# A nanobody against a Methylobacter DUF4398 protein

A leucine stands out among the mostly polar side chains of this helical site on the DUF4398 domain-containing protein from Methylobacter. The changes in binding described here, like the structures behind them, were computed rather than measured.

Target: MTHEYQPFKPFKALLLLSAVSMLGGCGGHPPIDKISAAEQALNQANLTEGDTYAPLEMRVAQDKLNQAKAAMNNEEYEKAAALADEASVNAELAAVKADSARTTNKLDGLKRSIDSLRHELGMKMQPSQQK

Starting nanobody: QVQLQESGGGLVQPGGSLRLSCAASGSIGSIIAMGWYRQTPGNQRELVATIQSNGNTNYADSLKGRFTISRENAENTVYLQMNSLKPEDTAIYYCKYLLQDRDGYSESYWGQGTQVTVSS

Numbering is sequential along each chain, not by an antibody scheme. That leucine, target Leu47, initially lay against binder Ala33 and Thr50, with binder Tyr37 hydrogen-bonding to its backbone. The nanobody's CDR3 loop reached from target Asn43 and Asn46 across to Gln62 and Asp63. Each round mutated the parent, the best design up to that point.

## 1. Gly104→Ala + Tyr105→Trp

This CDR3 pair was predicted to diminish binding. Gly104 had hydrogen-bonded through its backbone to target Gln62, while Tyr105 lay against target Arg59, Gln62 and Asp63 and hydrogen-bonded to the aspartate. The variant had no reliable pose, but added bulk or the missing tyrosine hydroxyl may have been responsible.

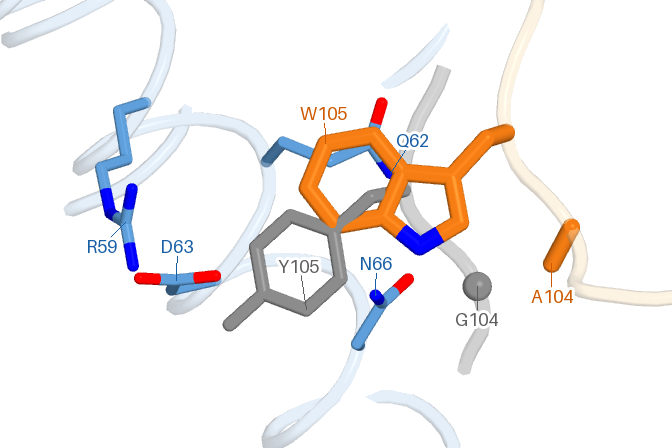
Gly104→Ala + Tyr105→Trp near target Arg59, Gln62, Asp63 and Asn66, with old side chains gray, new ones orange and target residues blue. These views use one predicted model apiece and draw its polar contacts as dashes; a bond that most other predictions lack is treated as absent in the text.

## 2. Leu98→Asn + Gly104→Thr

The modelled interface deteriorated sharply, leaving the placement uncertain. Leu98, in CDR3, had rested on target Asn43 and Asn46. Asparagine offers less nonpolar surface, and threonine restricts a backbone that glycine leaves flexible; either could have mattered.

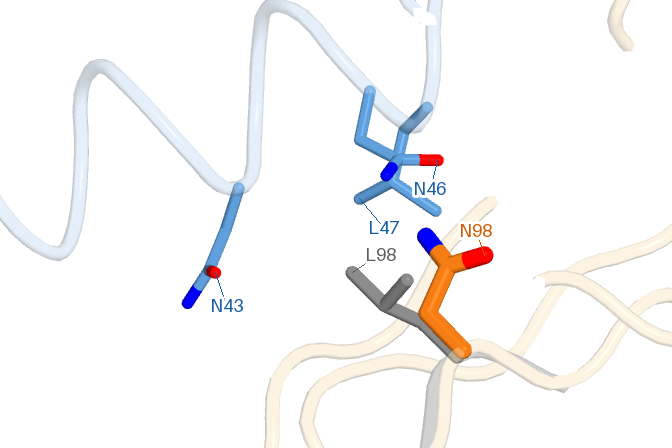
Leu98→Asn, overlaid on the parent's pose, beside target Asn43, Asn46 and Leu47.

## 3. Leu98→Ile + Tyr105→Ser

Predicted binding fell steeply, and no dependable pose emerged. Isoleucine kept position 98 hydrophobic but branched closer to the backbone. Serine removed the ring that had covered target Arg59 and Gln62, so the result cannot be pinned on isoleucine.

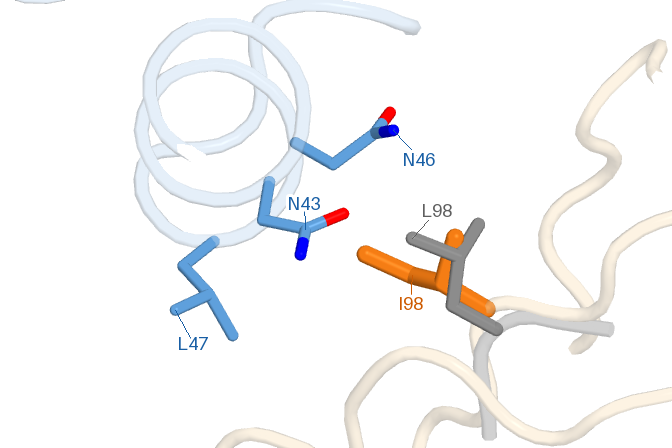
Leu98→Ile beside target Asn43, Asn46 and Leu47.

## 4. Lys96→Glu + Gly104→Leu

These mutations were predicted to diminish binding greatly. Lys96, in CDR3, had hydrogen-bonded to the side chain and backbone of target Asn46. Glutamate cannot donate those bonds and may be repelled by target Asp51, while leucine might crowd the loop. Without a trustworthy pose, both explanations remained tentative.

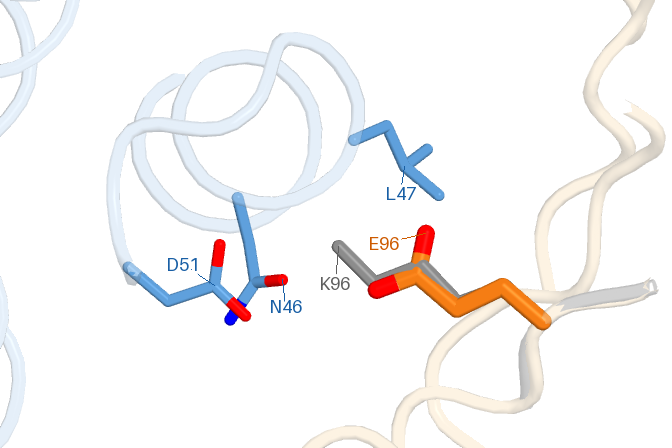
Lys96→Glu, overlaid on the parent's pose, with target Asn46, Leu47 and Asp51.

## 5. Ile32→Thr + Asn58→Ser

The modelled interface improved, and this variant became the parent. In CDR1, Thr32 hydrogen-bonded to target Asn43, where isoleucine had only packed. In CDR2, Ser58 bonded to target Gln44, which asparagine had merely grazed.

Binder Thr50 and Asn54 also gained bonds to target Gln44 and Gln40, respectively, although binder Ser108 lost its bond to target Asn46. Small hydroxyl side chains seemed to suit this amide-rich surface.

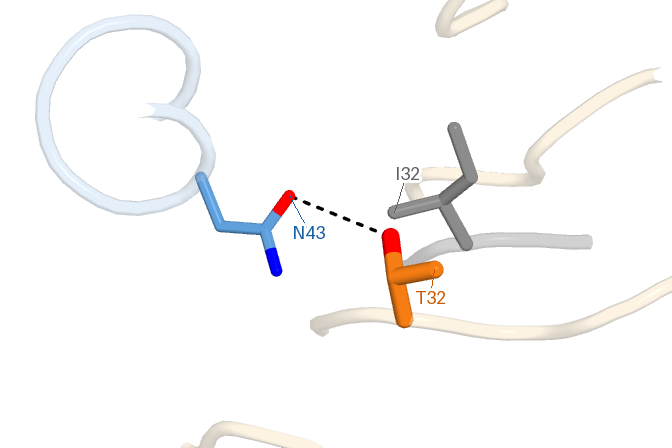
Ile32→Thr beside target Asn43.

## 6. Thr50→Met + Tyr105→Gly

Binding was predicted to weaken. In CDR2, Met50 packed against target Gln44 and Leu47 but lacked threonine's hydrogen bond to Gln44. Gly105 scarcely reached target Gln62 and lost the bond to Asp63. Binder Ser58, Lys96 and Asp103 also lost hydrogen bonds, which the added packing apparently did not repay.

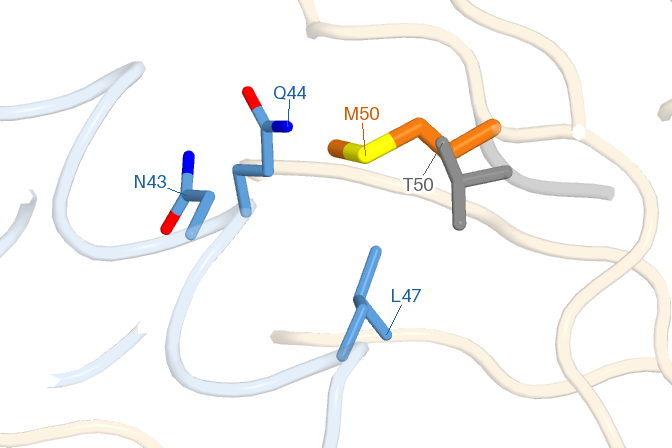
Thr50→Met with target Asn43, Gln44 and Leu47.

## 7. Ser106→Gln + Glu107→Leu

This CDR3 pair was predicted to boost binding and was carried forward. Ser106 had only brushed the target, whereas the longer glutamine packed against target Leu42 and Asn46 and hydrogen-bonded to Asn43 and Asn46. Neither residue at 107 made a steady contact. Glutamine's reach was therefore the likelier explanation, though removing a negative charge may also have helped.

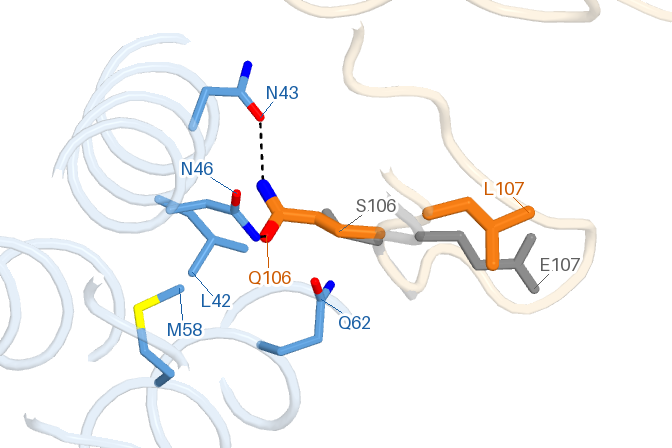
Ser106→Gln + Glu107→Leu with target Leu42, Asn43, Asn46, Met58 and Gln62.

## 8. Thr50→Gly + Tyr105→Gln

The modelled interface deteriorated. Gly50 gave up the bond to target Gln44 and most of the contact with target Leu47, although binder Ala33 and the binder's own Leu47 now packed there. Gln105 made no lasting contact, suggesting that a flexible amide could not replace tyrosine's ring and hydroxyl at target Gln62 and Asp63.

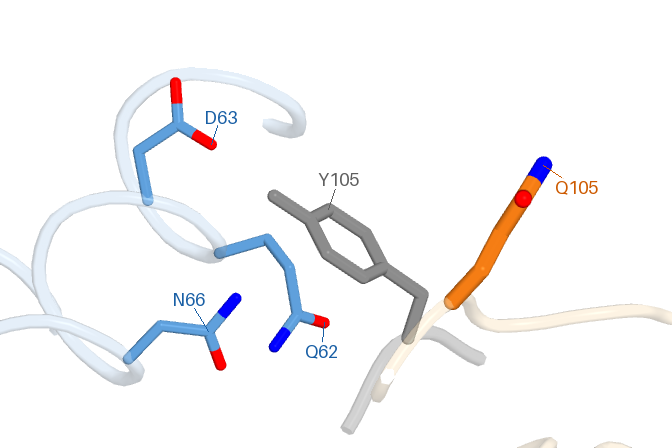
Tyr105→Gln near target Gln62, Asp63 and Asn66.

## 9. Ser58→Gln + Leu98→Gln

Predicted binding dropped markedly. Gln58 preserved the bond to target Gln44, but binder Thr50 lost its own. Gln98 added hydrogen bonds to target Asn46 and the Leu47 backbone, while giving up leucine's packing on Asn43. Burying an amide costs its bonds to water, which may be why the new ones did not compensate.

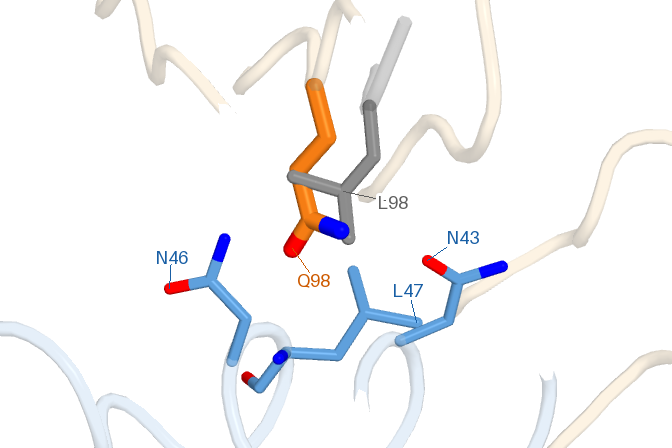
Leu98→Gln beside target Asn43, Asn46 and Leu47.

## 10. Gln52→Asp + Ser58→Lys

These CDR2 mutations were predicted to diminish binding. Gln52 had packed on target Gln40 and hydrogen-bonded to its backbone and to Asn43; the shorter aspartate held none of these contacts. Lys58 leaned on target Gln44 without serine's hydrogen bond. Binder Thr50, Asn54 and Asn56 lost bonds too, suggesting that the loop's contacts depended on one another.

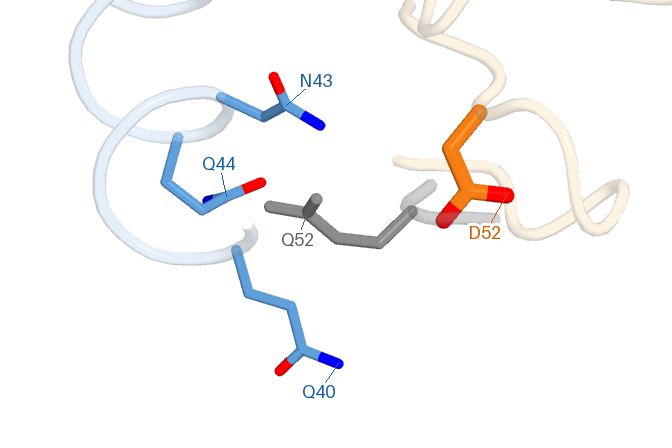
Gln52→Asp near target Gln40, Asn43 and Gln44.

## 11. Thr32→Leu + Leu98→Val

The modelled interface improved, making this the new parent. Leu32 bonded to target Asn43 through its backbone, so a hydroxyl was evidently dispensable there. Val98 let go of Asn43 but still packed on target Asn46 and Leu47.

Binder Ala33 gained packing on target Leu47, and binder Gln52 a bond to target Gln44. The binder's framework Gln44 traded a bond to target Tyr53 for packing on Arg102. The smaller valine may have let the nanobody settle differently, but neither mutation was tested alone.

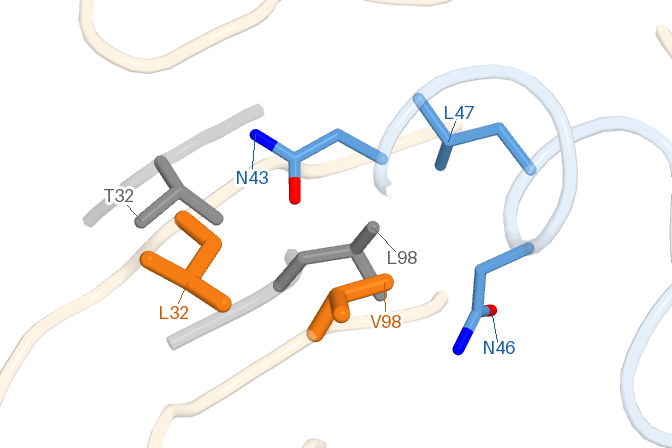
Thr32→Leu + Leu98→Val with target Asn43, Asn46 and Leu47.

## 12. Leu32→Val + Val98→Thr

A large loss of binding was predicted. Val32 kept the backbone bond to target Asn43 and added packing there. Thr98, nearly valine's shape but with a hydroxyl replacing a methyl, bonded to target Asn46 and lost contact with Leu47. That loss of nonpolar contact seemed the more probable cause.

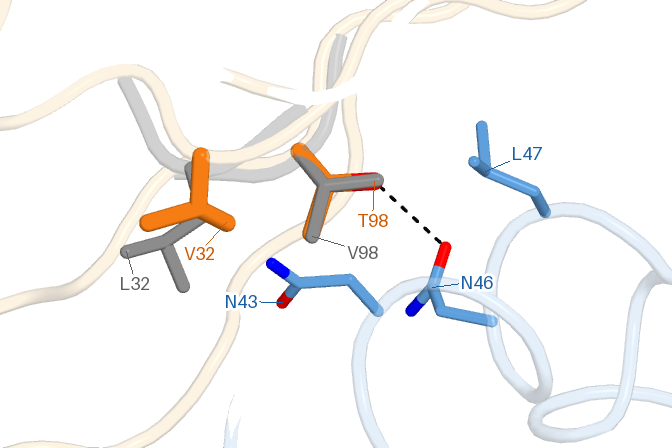
Leu32→Val + Val98→Thr with target Asn43, Asn46 and Leu47.

## 13. Asn54→Asp + Gln106→Ser

The modelled interface deteriorated substantially. In CDR2, Asp54 still bonded to target Gln40, but binder Asn56 no longer did. Ser106 bonded to target Gln62 in place of glutamine's contacts with Leu42, Asn43 and Asn46. This supported the value of a longer side chain at 106, though the new charge at 54 could share the blame.

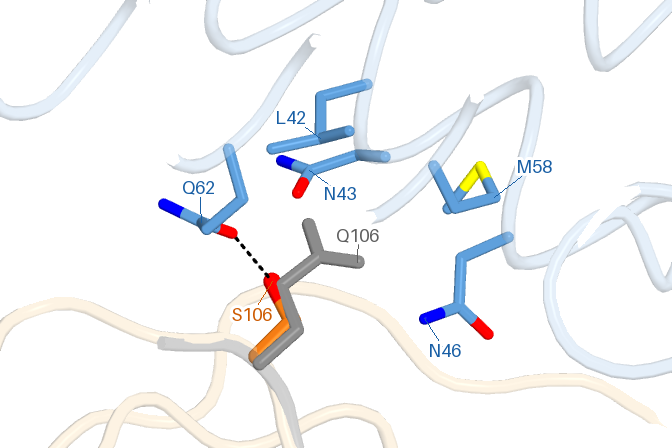
Gln106→Ser with target Leu42, Asn43, Asn46, Met58 and Gln62.

## 14. Ser58→Asp + Ser108→Asp

Binding was predicted to diminish severely, and the variant could not be placed reliably. Ser58 had been only lightly touching target Gln44, but Ser108, in CDR3, had hydrogen-bonded to target Asn46 and Asp51. An aspartate at 108 would lack that hydroxyl donor and probably face a like charge.

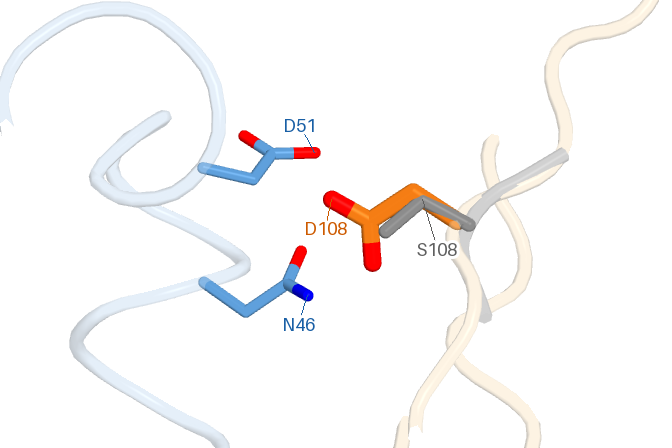
Ser108→Asp, overlaid on the parent's pose, near target Asn46 and Asp51.

## 15. Gln52→Glu + Lys96→Asn

The modelled interface deteriorated badly, with no convincing pose. Gln52 had hydrogen-bonded to target Gln44 and the Gln40 backbone, and glutamate lacks its amide donor. Lys96 had bonded to target Asn46 and formed a salt bridge with Asp51, a role the short, neutral asparagine seemed unable to fill.

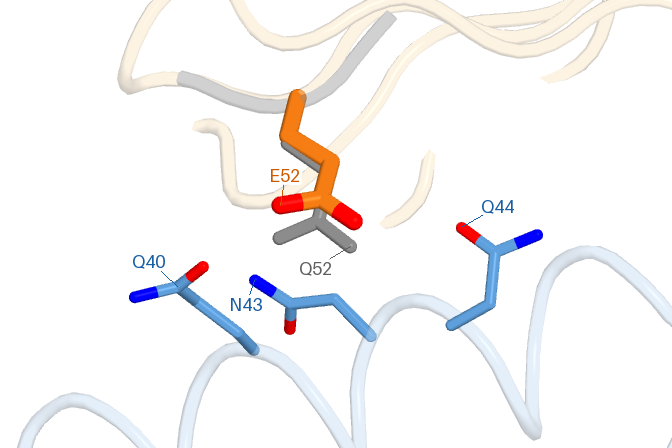
Gln52→Glu, overlaid on the parent's pose, near target Gln40, Asn43 and Gln44.

## What the target wants from a binder

The best design came from round 11 and carried Ile32→Leu + Asn58→Ser + Leu98→Val + Ser106→Gln + Glu107→Leu. Its interface was modelled with confidence, and its predicted binding was far better than at the start.

Final nanobody: QVQLQESGGGLVQPGGSLRLSCAASGSIGSILAMGWYRQTPGNQRELVATIQSNGNTSYADSLKGRFTISRENAENTVYLQMNSLKPEDTAIYYCKYVLQDRDGYQLSYWGQGTQVTVSS

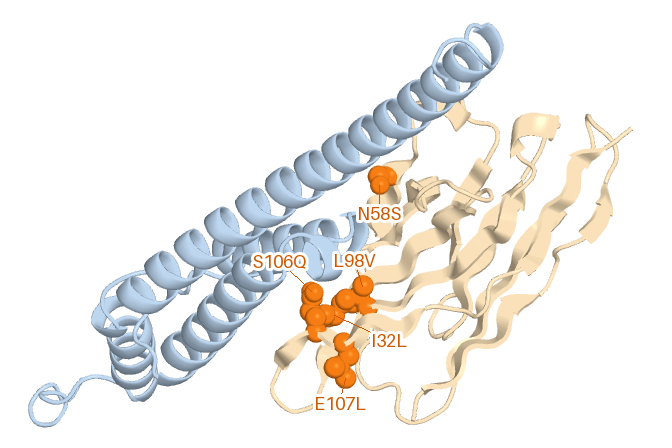
The final complex, with the target pale blue, the binder pale orange and side chains that differ from the start as orange spheres.

Because mutations came in pairs, preferences at single positions are inferences. The predictions favor compact side chains around target Leu47: binder Ala33, Thr50 and a nonpolar Val98, with Tyr37 bonding to the target backbone.

Around that patch, they favor hydrogen-bond donors with enough reach. Binder Gln52, Asn54 and Asn56 met target Gln40, and Gln106 bridged target Asn43 and Asn46. Binder Lys96 and Ser108 supplied a positive charge and a hydroxyl to target Asn46 and Asp51. Binder Gly104 and the aromatic Tyr105 held the patch around target Gln62. Position 32 accepted leucine, bonding through its backbone.

The predictions argue against polar residues at binder position 98, acidic ones at 52, 54, 96 or 108, enlarging Gly104 or Ser58, replacing Tyr105 and shortening Gln106.